An exposed strand edge poses a mixed chemical problem: its backbone offers hydrogen bonds, while the side chains around it may be oily or charged. This site, on a PTS EIIB type-1 domain-containing protein from Cellulomonas, set such an edge beside a nonpolar patch bordered by arginines.

Target sequence: MDRDRGRGAVPRAARGTARGGGGGDVNDPGVSDEEIARALVALVGGVGNIEAVTSCAVRVRFVLRDFGAVDEDGVRGVPGVVMVARQAGQFQVVLGGRAIPVLRAVRGVLGA

Starting minibinder, 63 residues: QINLANYSVPPRAGRRLLRLLKRIIRTGGYRRWARKYGLPDPEQVRREMEETVRELEAVLAAQ

Predicted starting complex, target first:
């Protein structure tokens, strides 16, 4: 029998699967909290537009200098975003279980 | 007094989160959530989850 039985001997676990993403969105396990955070920062107008960021249990809350700089359609398209809301003088992004890991990643982007 | 023009939700993701939050609230799971993330006030976590449930219910019902 041939000992060189195929080039695909790499374990499938190394490729990752749709369901195995660490701390990721239940709908897109290939997108990291850091990728979500960078996208959100850009789409709310960049680091210079963000006065403060906080989280509650399930959402990230942005206090922004200029709400006109927000690409809200872009934010709605970010993997893991369940709902956007404007209230309490804030732009709010509901991320469910990813909210707090994403907040931590946003703070990393901002240098806080 | 939820202003629906301020909200947008994909229906499947919205219903999934709604079911999860209701279960967490009903079972007291918000206390474990608070501990996991270092949040000092689990009753505040519960209230925030209840607010999000109200928002999701209102937005999804309007669709």
């Amino acid at each position: 029998m041939d000992r060189d039985r195929g080039r695909g001997a790499v374990p499938r676990a190394a490729r990752g699967t749709a369901r195995g993403g660490g701390g990721g969105d239940v709908n897109d396990p290939g997108v990291s909290d850091e990728e979500i955070a960078r996208a959100l920062v850009a789409l709310v107008g960049g680091v210079g537009n963000i006065e403060a960021v906080t989280s509650c249990a399930v959402r990230v809350r942005f206090v922004l200098r200029d709400f006109g700089a927000v690409d809200e359609d872009g934010v709605r398209g970010v993997p893991g975003v369940v709902m956007v809301a404007r209230q309490a003088g804030q732009f709010q992004v509901v991320l469910g279980g990813r909210a707090i890991p994403v907040l931590r990643a946003v703070r990393g982007v901002l240098g806080a | 007094q939820i202003n629906l023009a301020n909200y947008s939700v994909p229906p499947r993701a919205g219903r999934r989160l709604l079911r999860l939050l209701k279960r967490i609230i009903r079972t007291g799971g918000y206390r474990r959530w608070a501990r996991k993330y270092g949040l000092p006030d689990p009753e505040q976590v519960r209230r925030e989850m209840e607010e999000t449930v109200r928002e999701l219910e209102a937005v999804l019902a309007a669709q």

The binder's short strand paired with the target's edge around V84, its second helix lay near target I100, and its third ran past target A57, R59 and M83. Each step edited the template, meaning the best design so far. All structures and binding effects here are model predictions, not experimental findings.

## Step 1: G14F

Relative to the template, G14F made a poorer predicted binder. Binder G14, in the first helix, had only grazed target V82. The phenylalanine reached target M83, but the binder shifted: its N6 lost hydrogen bonds to target R86 and its Y7 left target A85, although its E48 gained a salt bridge to target R61. The ring probably needed more room than the original pose allowed.

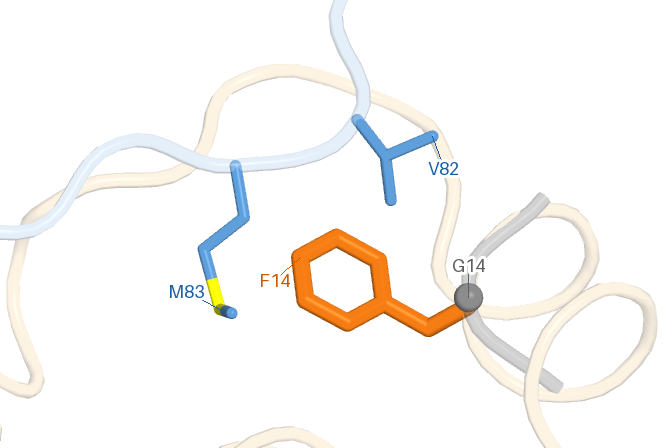
G14F beside target V82 and M83, with the old residue in gray, the new side chain in orange and target residues in blue. Each close-up shows one of several predicted models, with close polar atoms joined by dashes; the text counts only contacts that most of the models share.

## Step 2: V9I+T52E

The short version for V9I+T52E: much worse predicted binding. V9, on the binder's strand, had rested against target V82 and M83, while T52, in its third helix, touched target V58 and hydrogen-bonded to R59. The variant could not be placed reliably. Glutamate can pair with arginine, but either larger side chain may have crowded the interface.

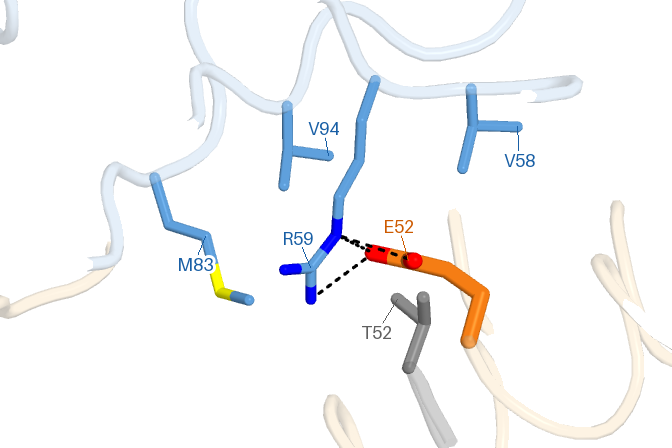
T52E among target V58, R59, M83 and V94.

## Step 3: N6E+L56F

Of the template and the N6E+L56F variant, the better predicted binder was the template, by far. Binder loop residue N6 had hydrogen-bonded to the backbone of target R86, whereas glutamate found no lasting partner. In the third helix, F56 extended leucine's contact with target M83 to V82 and V94. The binder moved, breaking hydrogen bonds from its S8 to target V84 and its W33 to target A57. Extra packing apparently could not repay these losses.

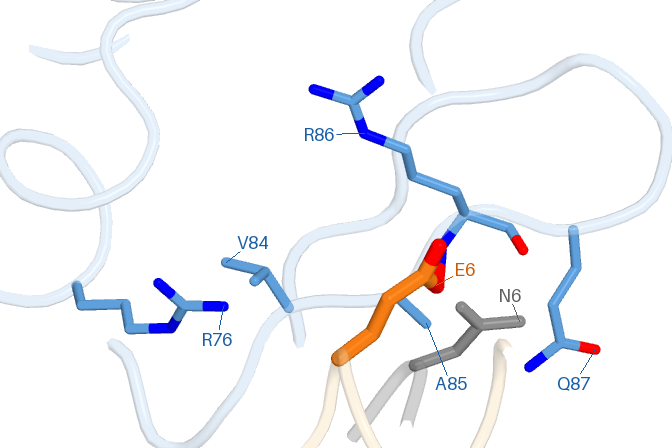
N6E near target R76, V84, A85, R86 and Q87.

## Step 4: V9F+T52I

Compared with the template, V9F+T52I gave a far poorer binder in the model, with no dependable pose. Isoleucine lacked the hydroxyl that binder T52 could offer target R59, and phenylalanine was much bulkier than the valine against target V82 and M83. As in step 2, space may have been limiting, but neither position was tested alone.

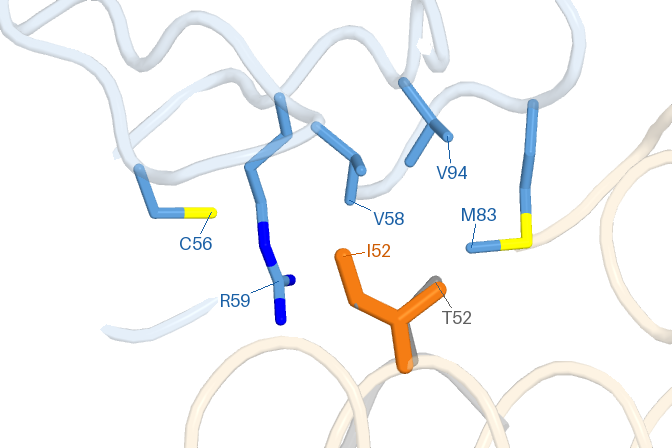
T52I with target C56, V58, R59, M83 and V94.

## Step 5: Y37F

In short, Y37F meant likely better binding, and it entered the template. In the binder's second helix, both rings lay against target I100 and P101, a nonpolar surface suited to an aromatic face. Only a hydroxyl was removed, and the unchanged contacts did not explain the gain.

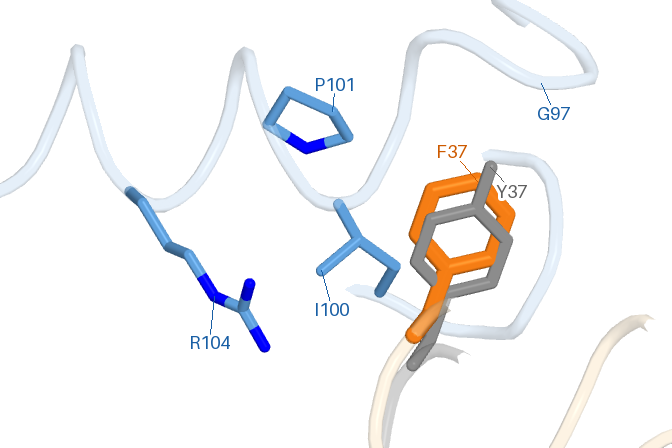
Y37F beside target G97, I100, P101 and R104.

## Step 6: A13L+R46K

Between the template and the A13L+R46K variant, the model preferred the variant, and both edits were carried forward. In the binder's first helix, A13 had brushed target V82, and leucine added faint contact with target V26 and V81. Position 46, in the third helix, had no persistent target contact before or after. Such small differences did not establish which edit helped, or why.

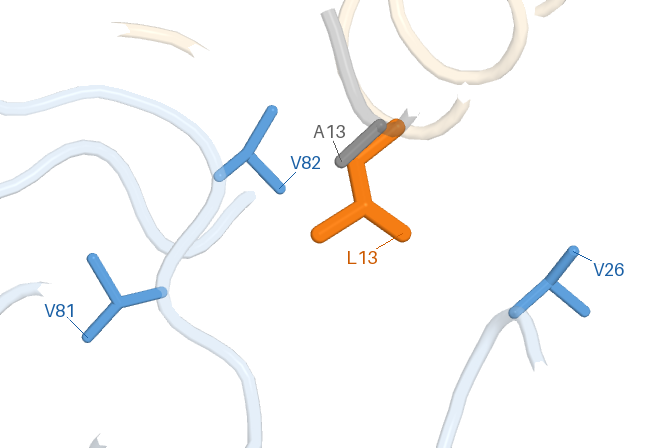
A13L near target V26, V81 and V82.

## Step 7: R16K+E48R

Relative to the template, R16K+E48R made a much poorer predicted binder. In the first helix, K16 lost arginine's contact with target V26. In the third, E48 had touched target C56 and hydrogen-bonded to the backbone of A57; arginine kept the former contact but brought a positive charge close to target R61. The pose changed, and binder N6 let go of target R86. Repulsion plausibly contributed, though R16K may have too.

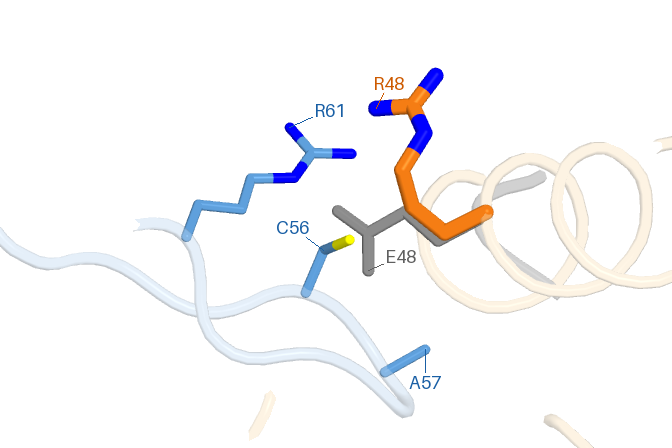
E48R with target C56, A57 and R61.

## Step 8: E55D+L56P

The prediction for E55D+L56P: far worse binding, with no reliable placement. Binder E55, in the third helix, had formed a salt bridge with target R59 and a hydrogen bond with Q87, while binder L56 leaned on target M83. Aspartate has a shorter reach, and proline lacks the backbone NH that a helix relies on, so either could have disrupted this stretch.

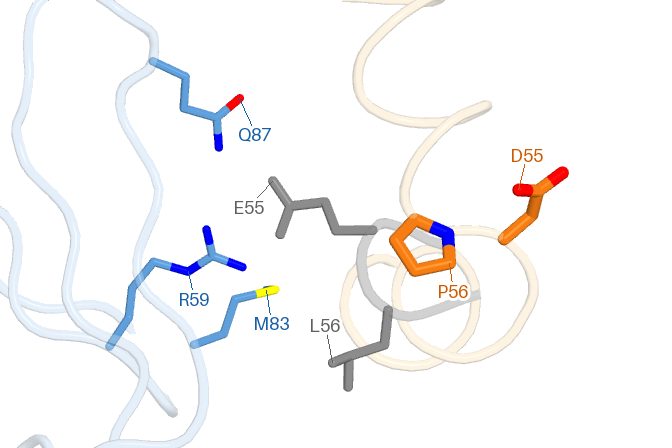
E55D+L56P near target R59, M83 and Q87.

## Step 9: L56V

Of the template and the L56V variant, the template was expected to bind far better. The shorter valine scarcely reached target M83, and elsewhere binder N6 lost its hydrogen bonds and packing with target R86. This single edit suggested that leucine's reach helped seat the whole binder, although valine's weaker preference for helices may also have mattered.

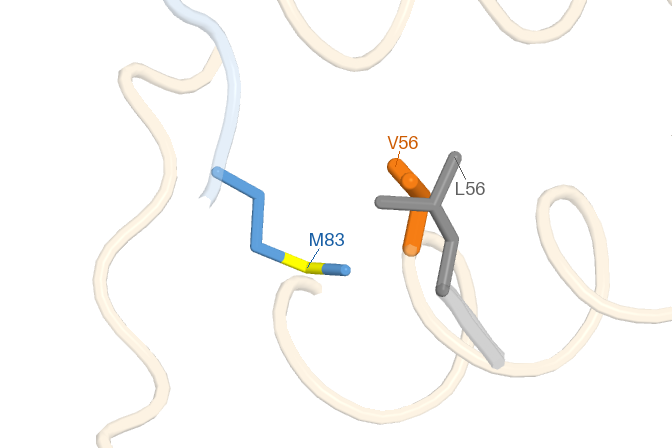
L56V beside target M83.

## Step 10: S8W+P10A

Against the template, S8W+P10A produced a better predicted binder, and both edits were kept. On the binder's strand, W8 preserved serine's backbone hydrogen bond with target V84 and added packing against V84 and R76. An indole's broad face suits both valine and the long arginine side chain.

In the following loop, binder P10 had only skimmed target V82, whereas A10 formed a backbone hydrogen bond with it, probably using the NH that proline lacks. Nearby packing rearranged: binder L13 settled onto target V82, for example, as binder V9 left it. Either edit could have supplied the gain.

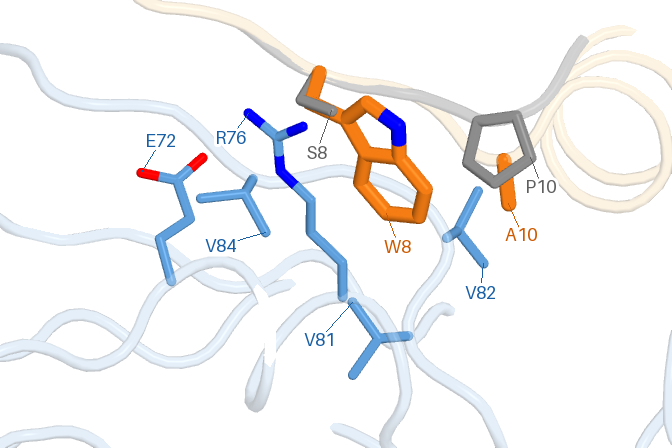
S8W+P10A with target E72, R76, V81, V82 and V84.

## Step 11: Y7H+E48W

The short version for Y7H+E48W: likely no change in binding, so the template stayed. On the binder's strand, H7 still touched target A85 but lost tyrosine's contact with M83 and hydrogen bond to Q87. Binder W48 lay against target C56 and A57 without glutamate's hydrogen bond, and binder N6 and W33 also gave up hydrogen bonds. The larger nonpolar surface may have offset these losses.

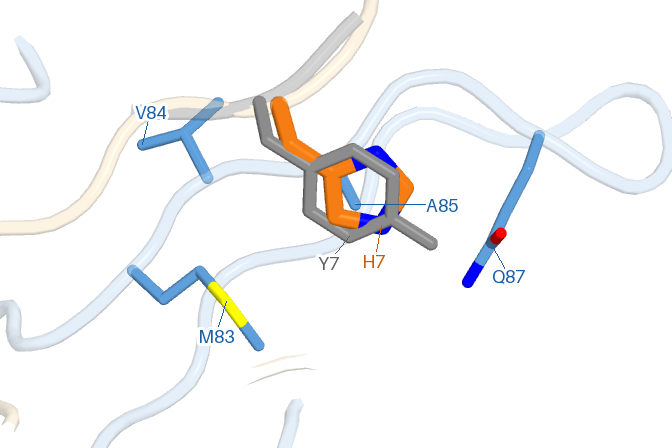
Y7H beside target M83, V84, A85 and Q87.

## Step 12: R12K+L13A

Of the template and the R12K+L13A variant, neither was clearly the better predicted binder, and the template stood. Position 12, in the binder's first helix, made no sustained target contact as either residue. Alanine at binder position 13 met target V82 as leucine had, suggesting that the longer side chain was dispensable in this background.

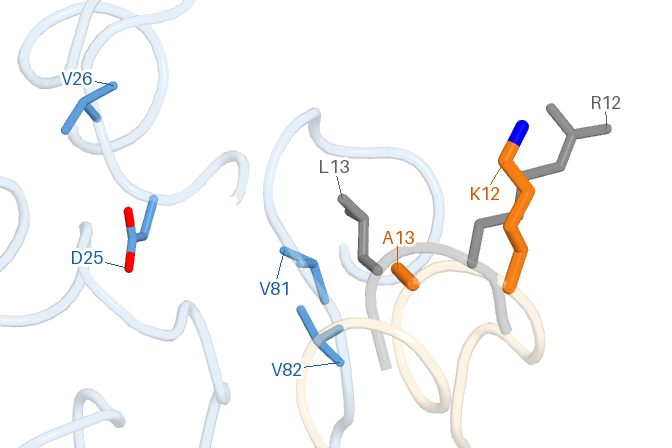
R12K+L13A near target D25, V26, V81 and V82.

## Step 13: L13A+F37H

Relative to the template, L13A+F37H made a roughly equivalent binder in the model and was not adopted. Binder A13 again held target V82. H37 kept its contact with target I100 but lost P101, while binder L39 picked up target A57, perhaps compensating for the smaller, more polar ring.

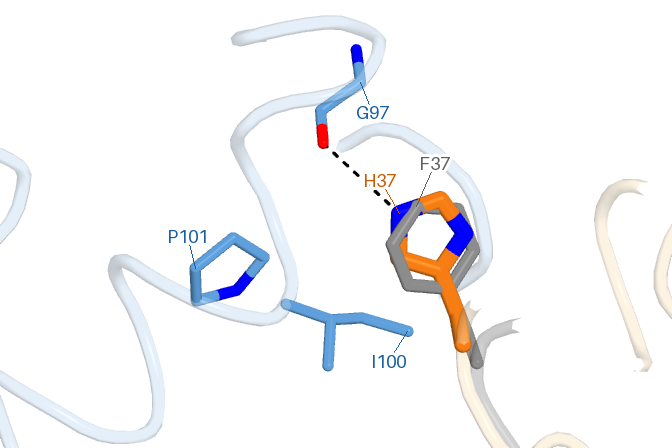
F37H with target G97, I100 and P101.

## Step 14: E48F+E55L

In brief, E48F+E55L meant likely worse binding. Binder F48 stayed against target C56 but lost the hydrogen bond to A57, as did binder W33. L55 only grazed target R59, M83 and Q87, giving up glutamate's salt bridge and hydrogen bond, although binder E51 now paired with R59. Since an aromatic residue at 48 had been tolerated in step 11, E55L was the likelier cause, though it was not isolated.

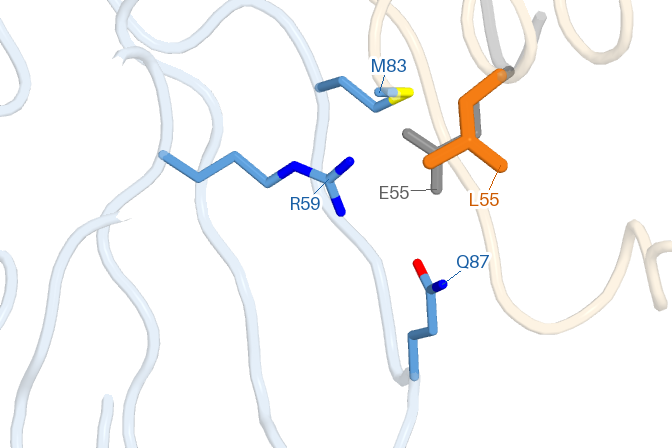
E55L beside target R59, M83 and Q87.

## Step 15: L17R+E55Y

Between the template and the L17R+E55Y variant, the model strongly favored the template and found no trustworthy pose for the variant. Binder L17, in the first helix, had nestled against target V82 and G96, where arginine would probably bury a charge. Tyrosine at 55 also could not reproduce the salt bridge to target R59.

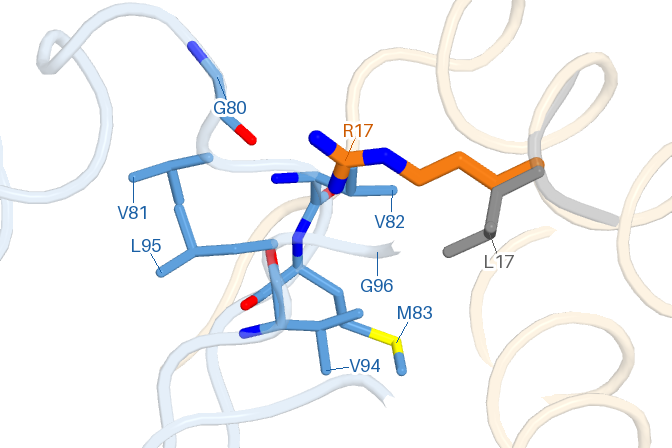
L17R near target V81, V82, M83, V94 and G96.

## Step 16: A10N

Relative to the template, A10N gave an about equal predicted binder, so alanine stayed. Binder N10 made the same backbone hydrogen bond with target V82, consistent with this position working mainly through its backbone.

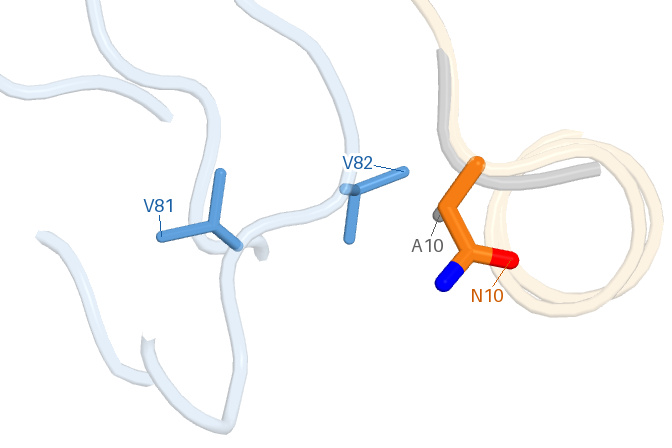
A10N beside target V81 and V82.

## What the target wanted

The best design carried S8W+P10A+A13L+Y37F+R46K. It was predicted to bind far better than the start, with a confidently modelled interface.

Final sequence: QINLANYWVAPRLGRRLLRLLKRIIRTGGYRRWARKFGLPDPEQVKREMEETVRELEAVLAAQ

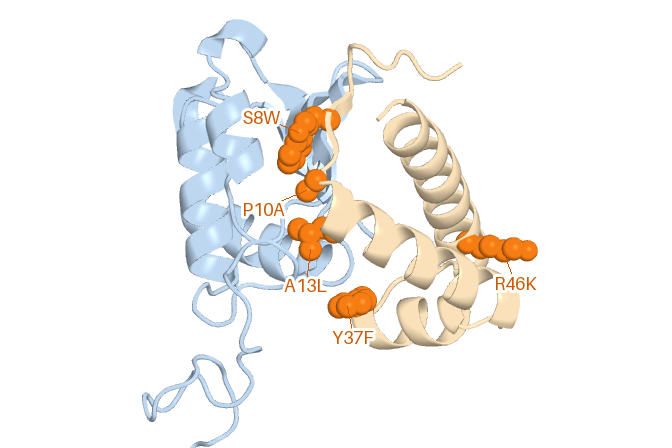
The final complex, with the target in pale blue, the binder in pale orange and side chains that differ from the start as orange spheres.

The predictions favored backbone pairing along the target's edge, joining binder N6, W8 and A10 to target R86, V84 and V82, respectively. Tryptophan at 8 and the removal of proline at 10 helped as a pair, and alanine or asparagine served at 10. Around this strand, they favored moderately sized nonpolar side chains, with binder V9 and L56 on target M83 and binder L17 on target V82. Binder W33 covered target V58, and against target I100 and P101, phenylalanine was preferred to tyrosine at 37. Target R59 was best met by the binder's polar T52 and acidic E55, while binder position 13 accepted alanine or leucine.

The predictions argued against a bulky ring at binder position 14 and against shortening L56. From paired edits, and so less certainly, they also disfavored enlarging 9 and 52 together, replacing N6 or E55, putting proline in the third helix, and placing arginine at 17 or 48.